# Side-chain requirements for a nanobody against a PNPLA domain-containing protein

The site on this PNPLA domain-containing protein mixes nonpolar side chains with charged and polar groups across helices and loops. A binder must cover the nonpolar surface while compensating the polar groups for any water it displaces. All structures and binding effects here are computed estimates that await experimental confirmation.

Target sequence: MKIGLVLSGGGARGAAHIGAIKALEEFGVTPTHVSGTSAGAIVGALYAAGVSWSEILNFFKTISIFQTTRYARRKPGFIHSDKFYDDLKVFFPEDNFNVLNKSLFITAANVIEGSLKIFNKGQLIKPIIASASFPGVFTPTEINGKYYIDGGTINNFPVEPLIDECDKIIGVFVNPLKKISMKDLKHSYSVVERAYKIKVASESMLKFSNCNLLISPEELINYGTFDMSNIEAIFNLGYITTLKTLEENKNMFEI

Starting nanobody: EVQLVESGGGVVQPGGSLRLSCAASGFTFSKALMYWYRQAAGIERELIASISQAGDANYVDSVKGRFTISRDNSENTMYLQMNSLRAEDTGLYYCTARLVSSTPRKFKAKVYWGQGTLVTVSS

Folding the sequences together gives this model.
Amino acid sequence: MKIGLVLSGGGARGAAHIGAIKALEEFGVTPTHVSGTSAGAIVGALYAAGVSWSEILNFFKTISIFQTTRYARRKPGFIHSDKFYDDLKVFFPEDNFNVLNKSLFITAANVIEGSLKIFNKGQLIKPIIASASFPGVFTPTEINGKYYIDGGTINNFPVEPLIDECDKIIGVFVNPLKKISMKDLKHSYSVVERAYKIKVASESMLKFSNCNLLISPEELINYGTFDMSNIEAIFNLGYITTLKTLEENKNMFEI
Amino acid sequence: EVQLVESGGGVVQPGGSLRLSCAASGFTFSKALMYWYRQAAGIERELIASISQAGDANYVDSVKGRFTISRDNSENTMYLQMNSLRAEDTGLYYCTARLVSSTPRKFKAKVYWGQGTLVTVSS
Repeated sequence: MKIGLVLSGGGARGAAHIGAIKALEEFGVTPTHVSGTSAGAIVGALYAAGVSWSEILNFFKTISIFQTTRYARRKPGFIHSDKFYDDLKVFFPEDNFNVLNKSLFITAANVIEGSLKIFNKGQLIKPIIASASFPGVFTPTEINGKYYIDGGTINNFPVEPLIDECDKIIGVFVNPLKKISMKDLKHSYSVVERAYKIKVASESMLKFSNCNLLISPEELINYGTFDMSNIEAIFNLGYITTLKTLEENKNMFEI
Repeated sequence: EVQLVESGGGVVQPGGSLRLSCAASGFTFSKALMYWYRQAAGIERELIASISQAGDANYVDSVKGRFTISRDNSENTMYLQMNSLRAEDTGLYYCTARLVSSTPRKFKAKVYWGQGTLVTVSS
């Protein structure tokens, strides 16, 4: 059976993907195809390479890419992706999709053309970095003369590559839209930022019906995109929510 | 039939050196990606170094500049030269091989683990 796993973007909330993977493994459900955006691309690539959930979690706790916002708020134009490239190279000494144990799709946005790019072959590391190059924090990532930013800009829930490839699709969505009030919209830039978040969330939610199983931990509203101090809590939410969802649907993946 | 046998572990004082070896058999060594992992007591295994088929070496920050991974494809052996050892380097060191498939059977994992060799850094 071909089982697809969709891993949405969500920054530090991407730790919930790792919890979901742990629960899937314990339940005996083994995805064969993975599609990921941003944090989902990082977790998805490591998972597709056969890296254990515990090793992925340890890596996720220490990755500098999600820690740079502290420096950007004090001094703009700080860390480039070079450090993150070196960190990934330890996991991927042969920088190519062909070493992976699962099919992998990574989304990024071509910032010049305004178009979606789905990477599934060739060099691996730069596509991971490009997918997680959050706009306003990182410089665009150059790949073969083209420039890319975070895939969440266009497709934060990349189910499309899996629809015709997989018999069953599991979606993990880690970027819930927070409930707010008018007092949270004090400045015009807050309204613009909110409008962007609504658009991204709405576009993702329209695609949830493509999934046979959806993991969308509600409590993730309590954690921000760059909340690196709560990685364990976020991981546990993904794990518990996935276990509960699998128990409620335990016959879906077994014959 | 695939075997990875680590050796060279032992007890050493802080600042000392050890050289670990991983002897491989049962597969085409020159086509494998090779890794060193370590596991301290009460902690999950961590990747510390990797080396490509072509000998491109990569390290985590905690060992960079102190450890050197290498491979000898003619001897089917990978090495880890560990210098300037610290107490936090104490642990069980594992050799890992990932086979790159020439056939696109993307759903089969071909990752093999050794038994580990113990390194103890103590005064």

Numbering is sequential along each chain, not by an antibody scheme. Residues belong to the binder unless labelled as the target's.

Initially, L33, Y35, S50 and S52 surround target P93, while L47, N58 and V60 cover target V90. D56 and D61 form salt bridges with target K89 and K83, respectively. This design is the first lead.

## Candidate 1

L33T and Q53K replace residues that respectively contact target P93 and V99 and graze target E94; A54S and L99T alter positions without steady contacts. Next to the starting design, this variant is predicted to bind better, and it becomes the current lead.

T33 retains target P93, loses target V99 and hydrogen-bonds to target E94. K53 lies against that glutamate and makes a backbone hydrogen bond to it, while A109 gains one to target N101. These polar contacts plausibly explain the gain, although no substitution is isolated.

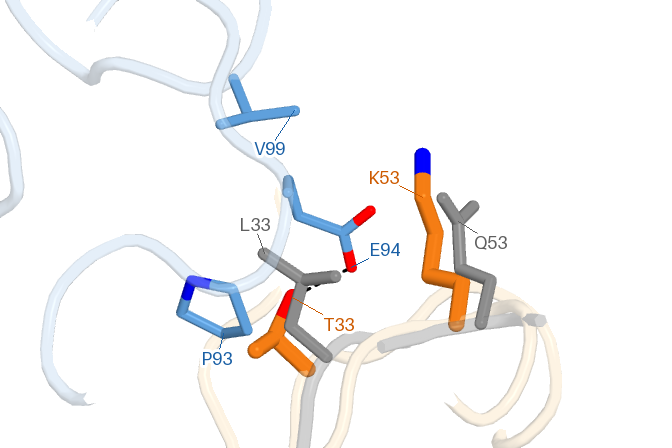
L33T and Q53K near target P93, E94 and V99, with old side chains gray, new ones orange and target residues blue. Dashes in these pictures mark polar contacts in a single prediction; the description keeps to bonds found in a majority of the models.

## Candidate 2

Y35A removes a ring resting on target P93, and R98Y replaces an arginine skimming target A49, G50 and V51. The pair leaves the nanobody a far weaker predicted binder.

The variant cannot be placed reliably, so its contacts are unknown. Loss of the favorable pairing of aromatic ring and proline may contribute.

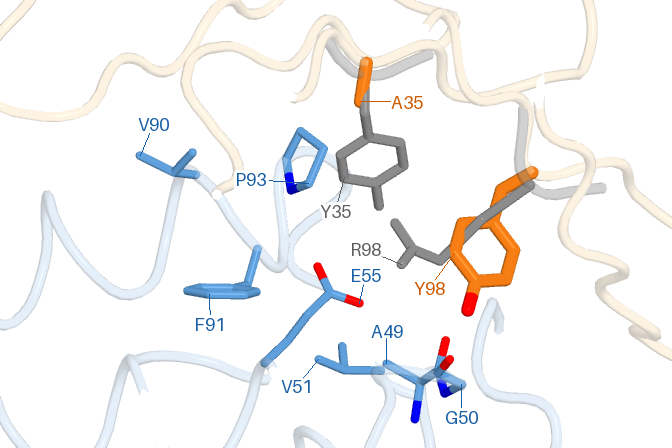
R98Y and Y35A overlaid on the lead's pose, near target A49 and P93.

## Candidate 3

S50N changes a serine that touches target P93 and hydrogen-bonds to the backbone of target V90. V100I alters a contact with target V99, while F107E and A109Q alter neighbors of target N101. Together they are expected to weaken the complex greatly.

No dependable binding geometry emerges. Asparagine may be too long to reproduce the serine's hydrogen bond.

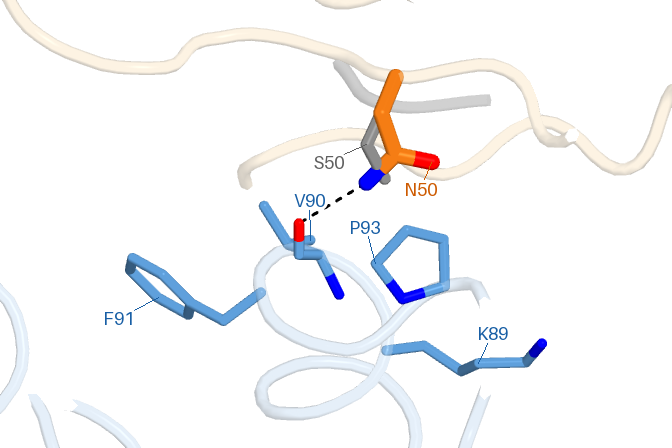
S50N near target V90 and P93.

## Candidate 4

T33M replaces the threonine contacting target P93 and E94, N58Y the asparagine against target K89 and V90, and K106V a lysine without steady contacts. The combination sharply weakens modelled binding.

Its placement is uncertain. Methionine lacks the hydroxyl suited to target E94, and tyrosine may crowd its neighbors.

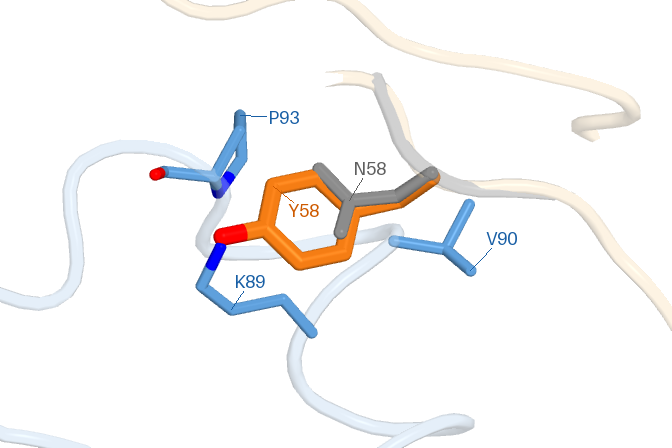
N58Y overlaid on the lead's pose, near target K89 and V90.

## Candidate 5

D56W removes the salt bridge to target K89, and A109Y enlarges a residue against target N101. Y59M and K108F alter glancing contacts, with target V90 and target T30 and N101, respectively. Predicted affinity stands far below that of the current lead.

The new contacts are unresolved, but added aromatic bulk and lost charge pairing are plausible causes.

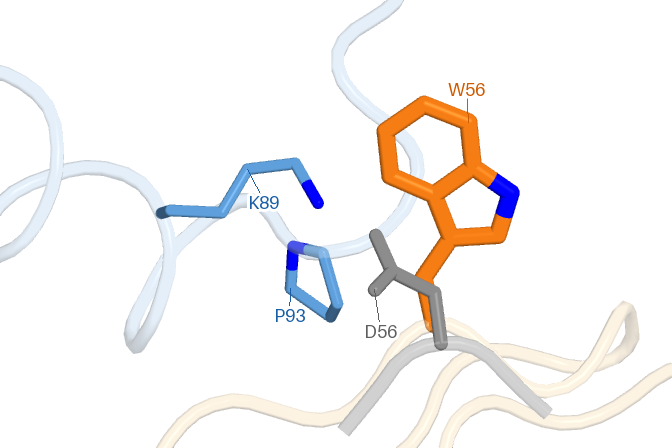
D56W overlaid on the lead's pose, near target K89.

## Candidate 6

Y35W enlarges the ring on target P93, and K53Y replaces the lysine alongside target E94. Next to the current lead, this variant is computed to bind far worse.

No clear orientation is found. Tryptophan may fit the proline poorly, and tyrosine gives up a positive charge near the glutamate.

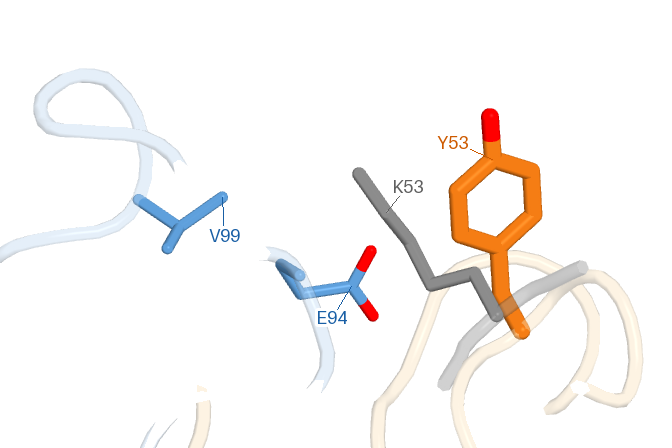
K53Y overlaid on the lead's pose, near target E94 and V99.

## Candidate 7

Y35N and S50D change residues touching target P93, the serine also bonding to the backbone of target V90. They leave a much weaker binder in the prediction.

The interface is undefined. Asparagine offers little nonpolar surface, and aspartate probably pays to shed water while being unable to donate a hydrogen bond.

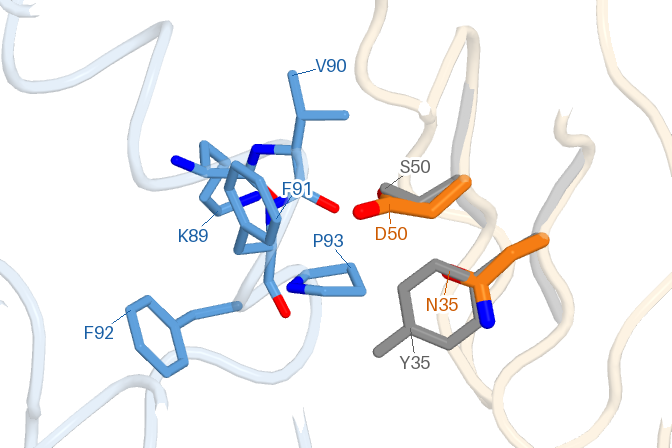
S50D and Y35N overlaid on the lead's pose, near target V90, F91 and P93.

## Candidate 8

S52R replaces a small residue against target P93, and N58Q lengthens the amide beside target K89 and V90. A large weakening of the complex is expected.

The variant has no reliable placement. Both side chains grow, suggesting limited room along this part of CDR2.

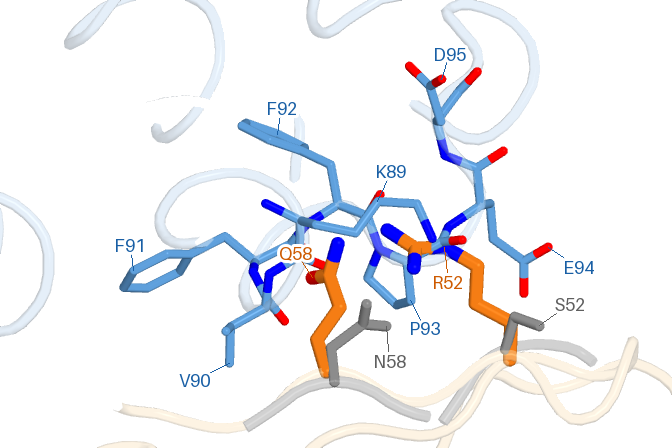
S52R and N58Q overlaid on the lead's pose, near target K89, V90 and P93.

## Candidate 9

S50W removes the hydroxyl bonded to target V90, D56Q neutralizes the partner of target K89, and N58Y changes a residue touching both. The set greatly weakens predicted binding.

Contacts cannot be assigned, but two large rings may hold CDR2 away from the surface.

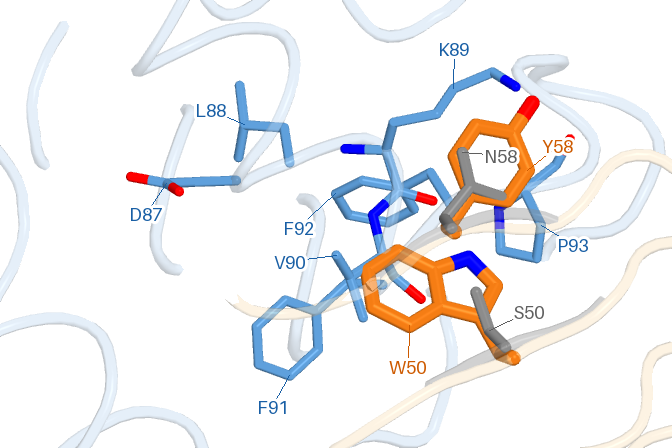
S50W and N58Y overlaid on the lead's pose, near target K89, V90 and P93.

## Candidate 10

S50P and D56L replace the polar partners of target V90 and K89, while F107V changes a residue brushing target N101. Computed affinity falls far below that of the current lead.

The binding mode is uncertain. Proline cannot supply the serine's hydrogen bond, nor leucine the salt bridge, which may explain the loss.

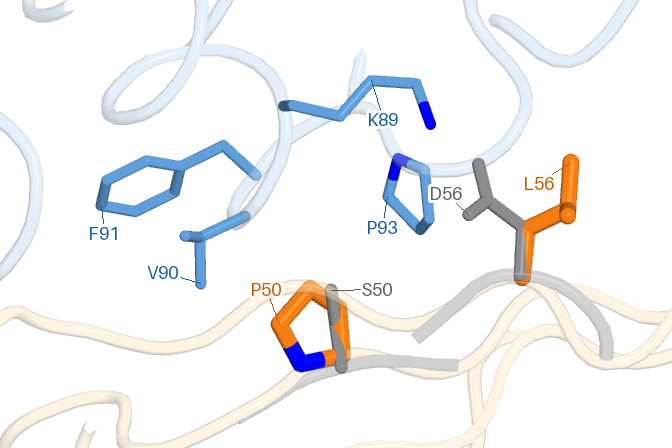
S50P and D56L overlaid on the lead's pose, near target K89 and V90.

## Candidate 11

P104S and K106D alter CDR3 residues with no persistent target contact. Compared with the current lead, the variant is predicted to bind better, and both substitutions are carried forward.

Neither new residue engages the target steadily. F107 now rests against target N101, while A109 loses its backbone hydrogen bond there. These contacts do not clearly explain the gain; altered loop shape or charge may contribute.

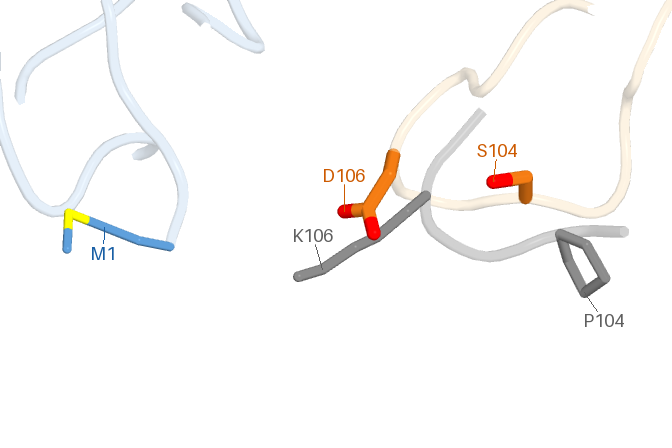
P104S and K106D, shown with target M1.

## Candidate 12

S50Q lengthens the residue bonded to target V90, while I51T and Y59F alter marginal contacts with target P93 and V90, respectively. They make the nanobody a far weaker modelled binder.

No trustworthy arrangement results. Glutamine can donate hydrogen bonds, so its reach may be the difficulty, though the accompanying substitutions could also disturb CDR2.

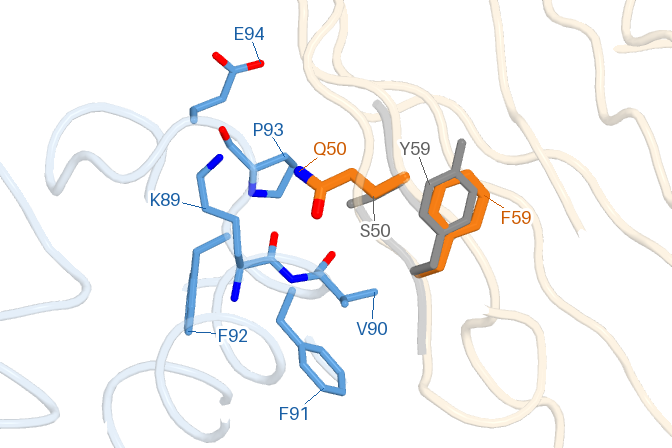
S50Q and Y59F overlaid on the lead's pose, near target V90 and P93.

## Candidate 13

S50M replaces the serine at target V90 and P93, and N58D adds charge to the position against target K89 and V90. The pair is expected to destabilize the complex severely.

The contacts are indeterminate. Any attraction between aspartate and target K89 apparently fails to offset a bulkier, nonpolar residue 50 or the lost amide.

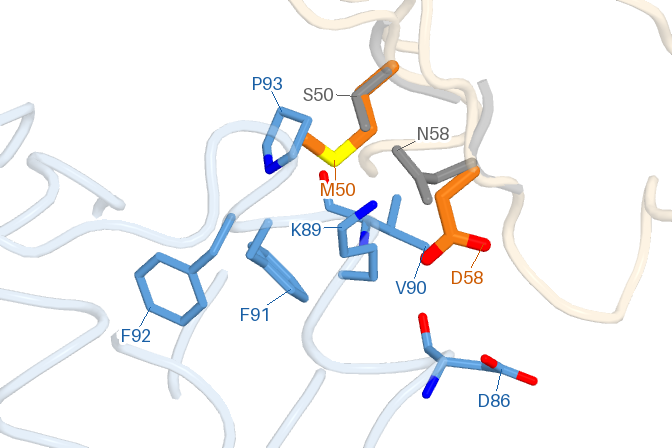
N58D and S50M overlaid on the lead's pose, near target K89, V90 and P93.

## Candidate 14

T33F and K53R change both partners of target E94. F107L replaces a ring against target N101 and K102, and K110D reverses a charge without steady contacts. Together they weaken computed binding by a wide margin.

The variant cannot be positioned with confidence. As with methionine, phenylalanine at position 33 adds bulk and removes the hydroxyl, a possible shared cause.

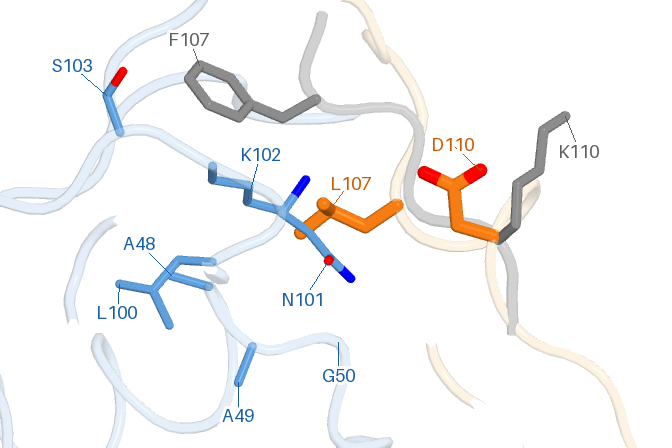
F107L and K110D overlaid on the lead's pose, near target N101 and K102.

## Candidate 15

S50L and N58Y replace two residues contacting target V90, which also touch target P93 and K89, respectively. Expected affinity lies far below that of the current lead.

The geometry is again unresolved, consistent with crowding and a lost hydrogen bond.

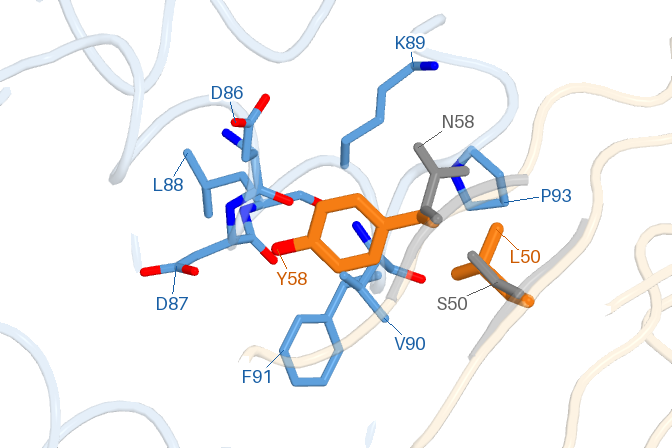
N58Y and S50L overlaid on the lead's pose, near target K89, V90 and P93.

## Candidate 16

A57P and S101D alter positions without stable contacts, and F107P removes the aromatic ring from target N101 and K102. Next to the current lead, this variant is predicted to bind better, and it is retained.

P57 and D101 make no steady contacts, P107 only grazes target L100, and K108 settles against target N101. The contacts offer no clear explanation, although the prolines might restrict the loops to favorable shapes.

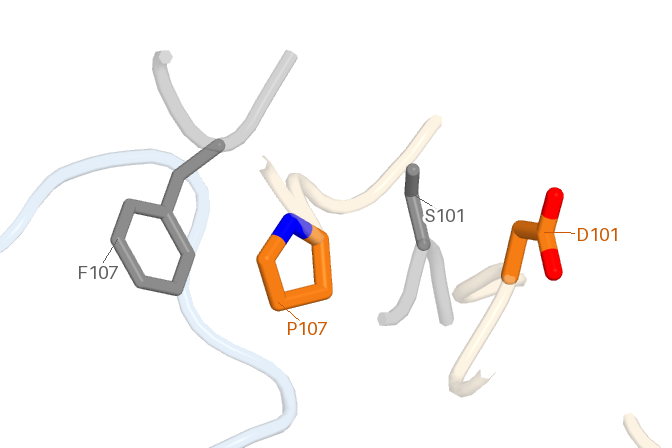
F107P and S101D with the old binder overlaid on the new pose and no target residue close enough to draw.

## Final design and site preferences

Candidate 16 is the best overall: EVQLVESGGGVVQPGGSLRLSCAASGFTFSKATMYWYRQAAGIERELIASISKSGDPNYVDSVKGRFTISRDNSENTMYLQMNSLRAEDTGLYYCTARTVDSTSRDPKAKVYWGQGTLVTVSS

It carries L33T, Q53K, A54S, A57P, L99T, S101D, P104S, K106D and F107P. Its predicted binding is far better than at the start, and its interface is modelled with moderate confidence.

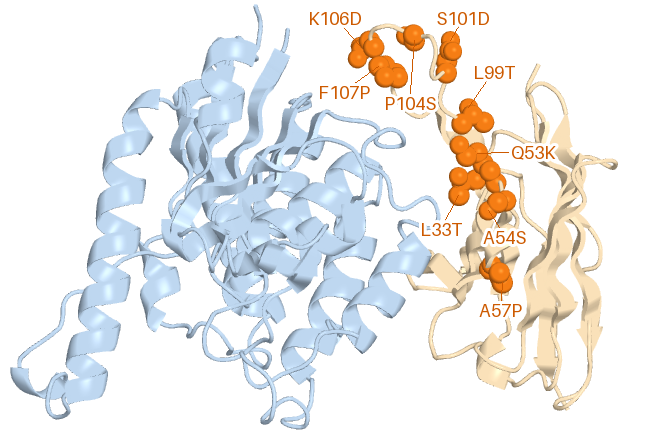
The final complex, with the target pale blue, the binder pale orange and side chains changed from the start as orange spheres.

The predictions favor a close fit around target V90 and P93: small serines at positions 50 and 52, tyrosine at 35 and asparagine at 58, supported by nonpolar L47 and V60. Beside target E94, they favor hydrogen-bonding T33 together with K53. Framework residues Y37, E44 and D61 meet target E55, S54 and K83, respectively, but are never varied. In CDR3, R98 bonds to the backbone of target A49, V100 covers target V99, and K108 and A109 flank target N101.

The predictions disfavor added bulk or lost hydrogen bonding at the center. Every candidate that replaces Y35, S50 or N58 fares far worse, as do those replacing D56, although its salt bridge is not among the final contacts. Peripheral loop positions appear more open to change. Because substitutions always come in groups, each positional preference remains an inference.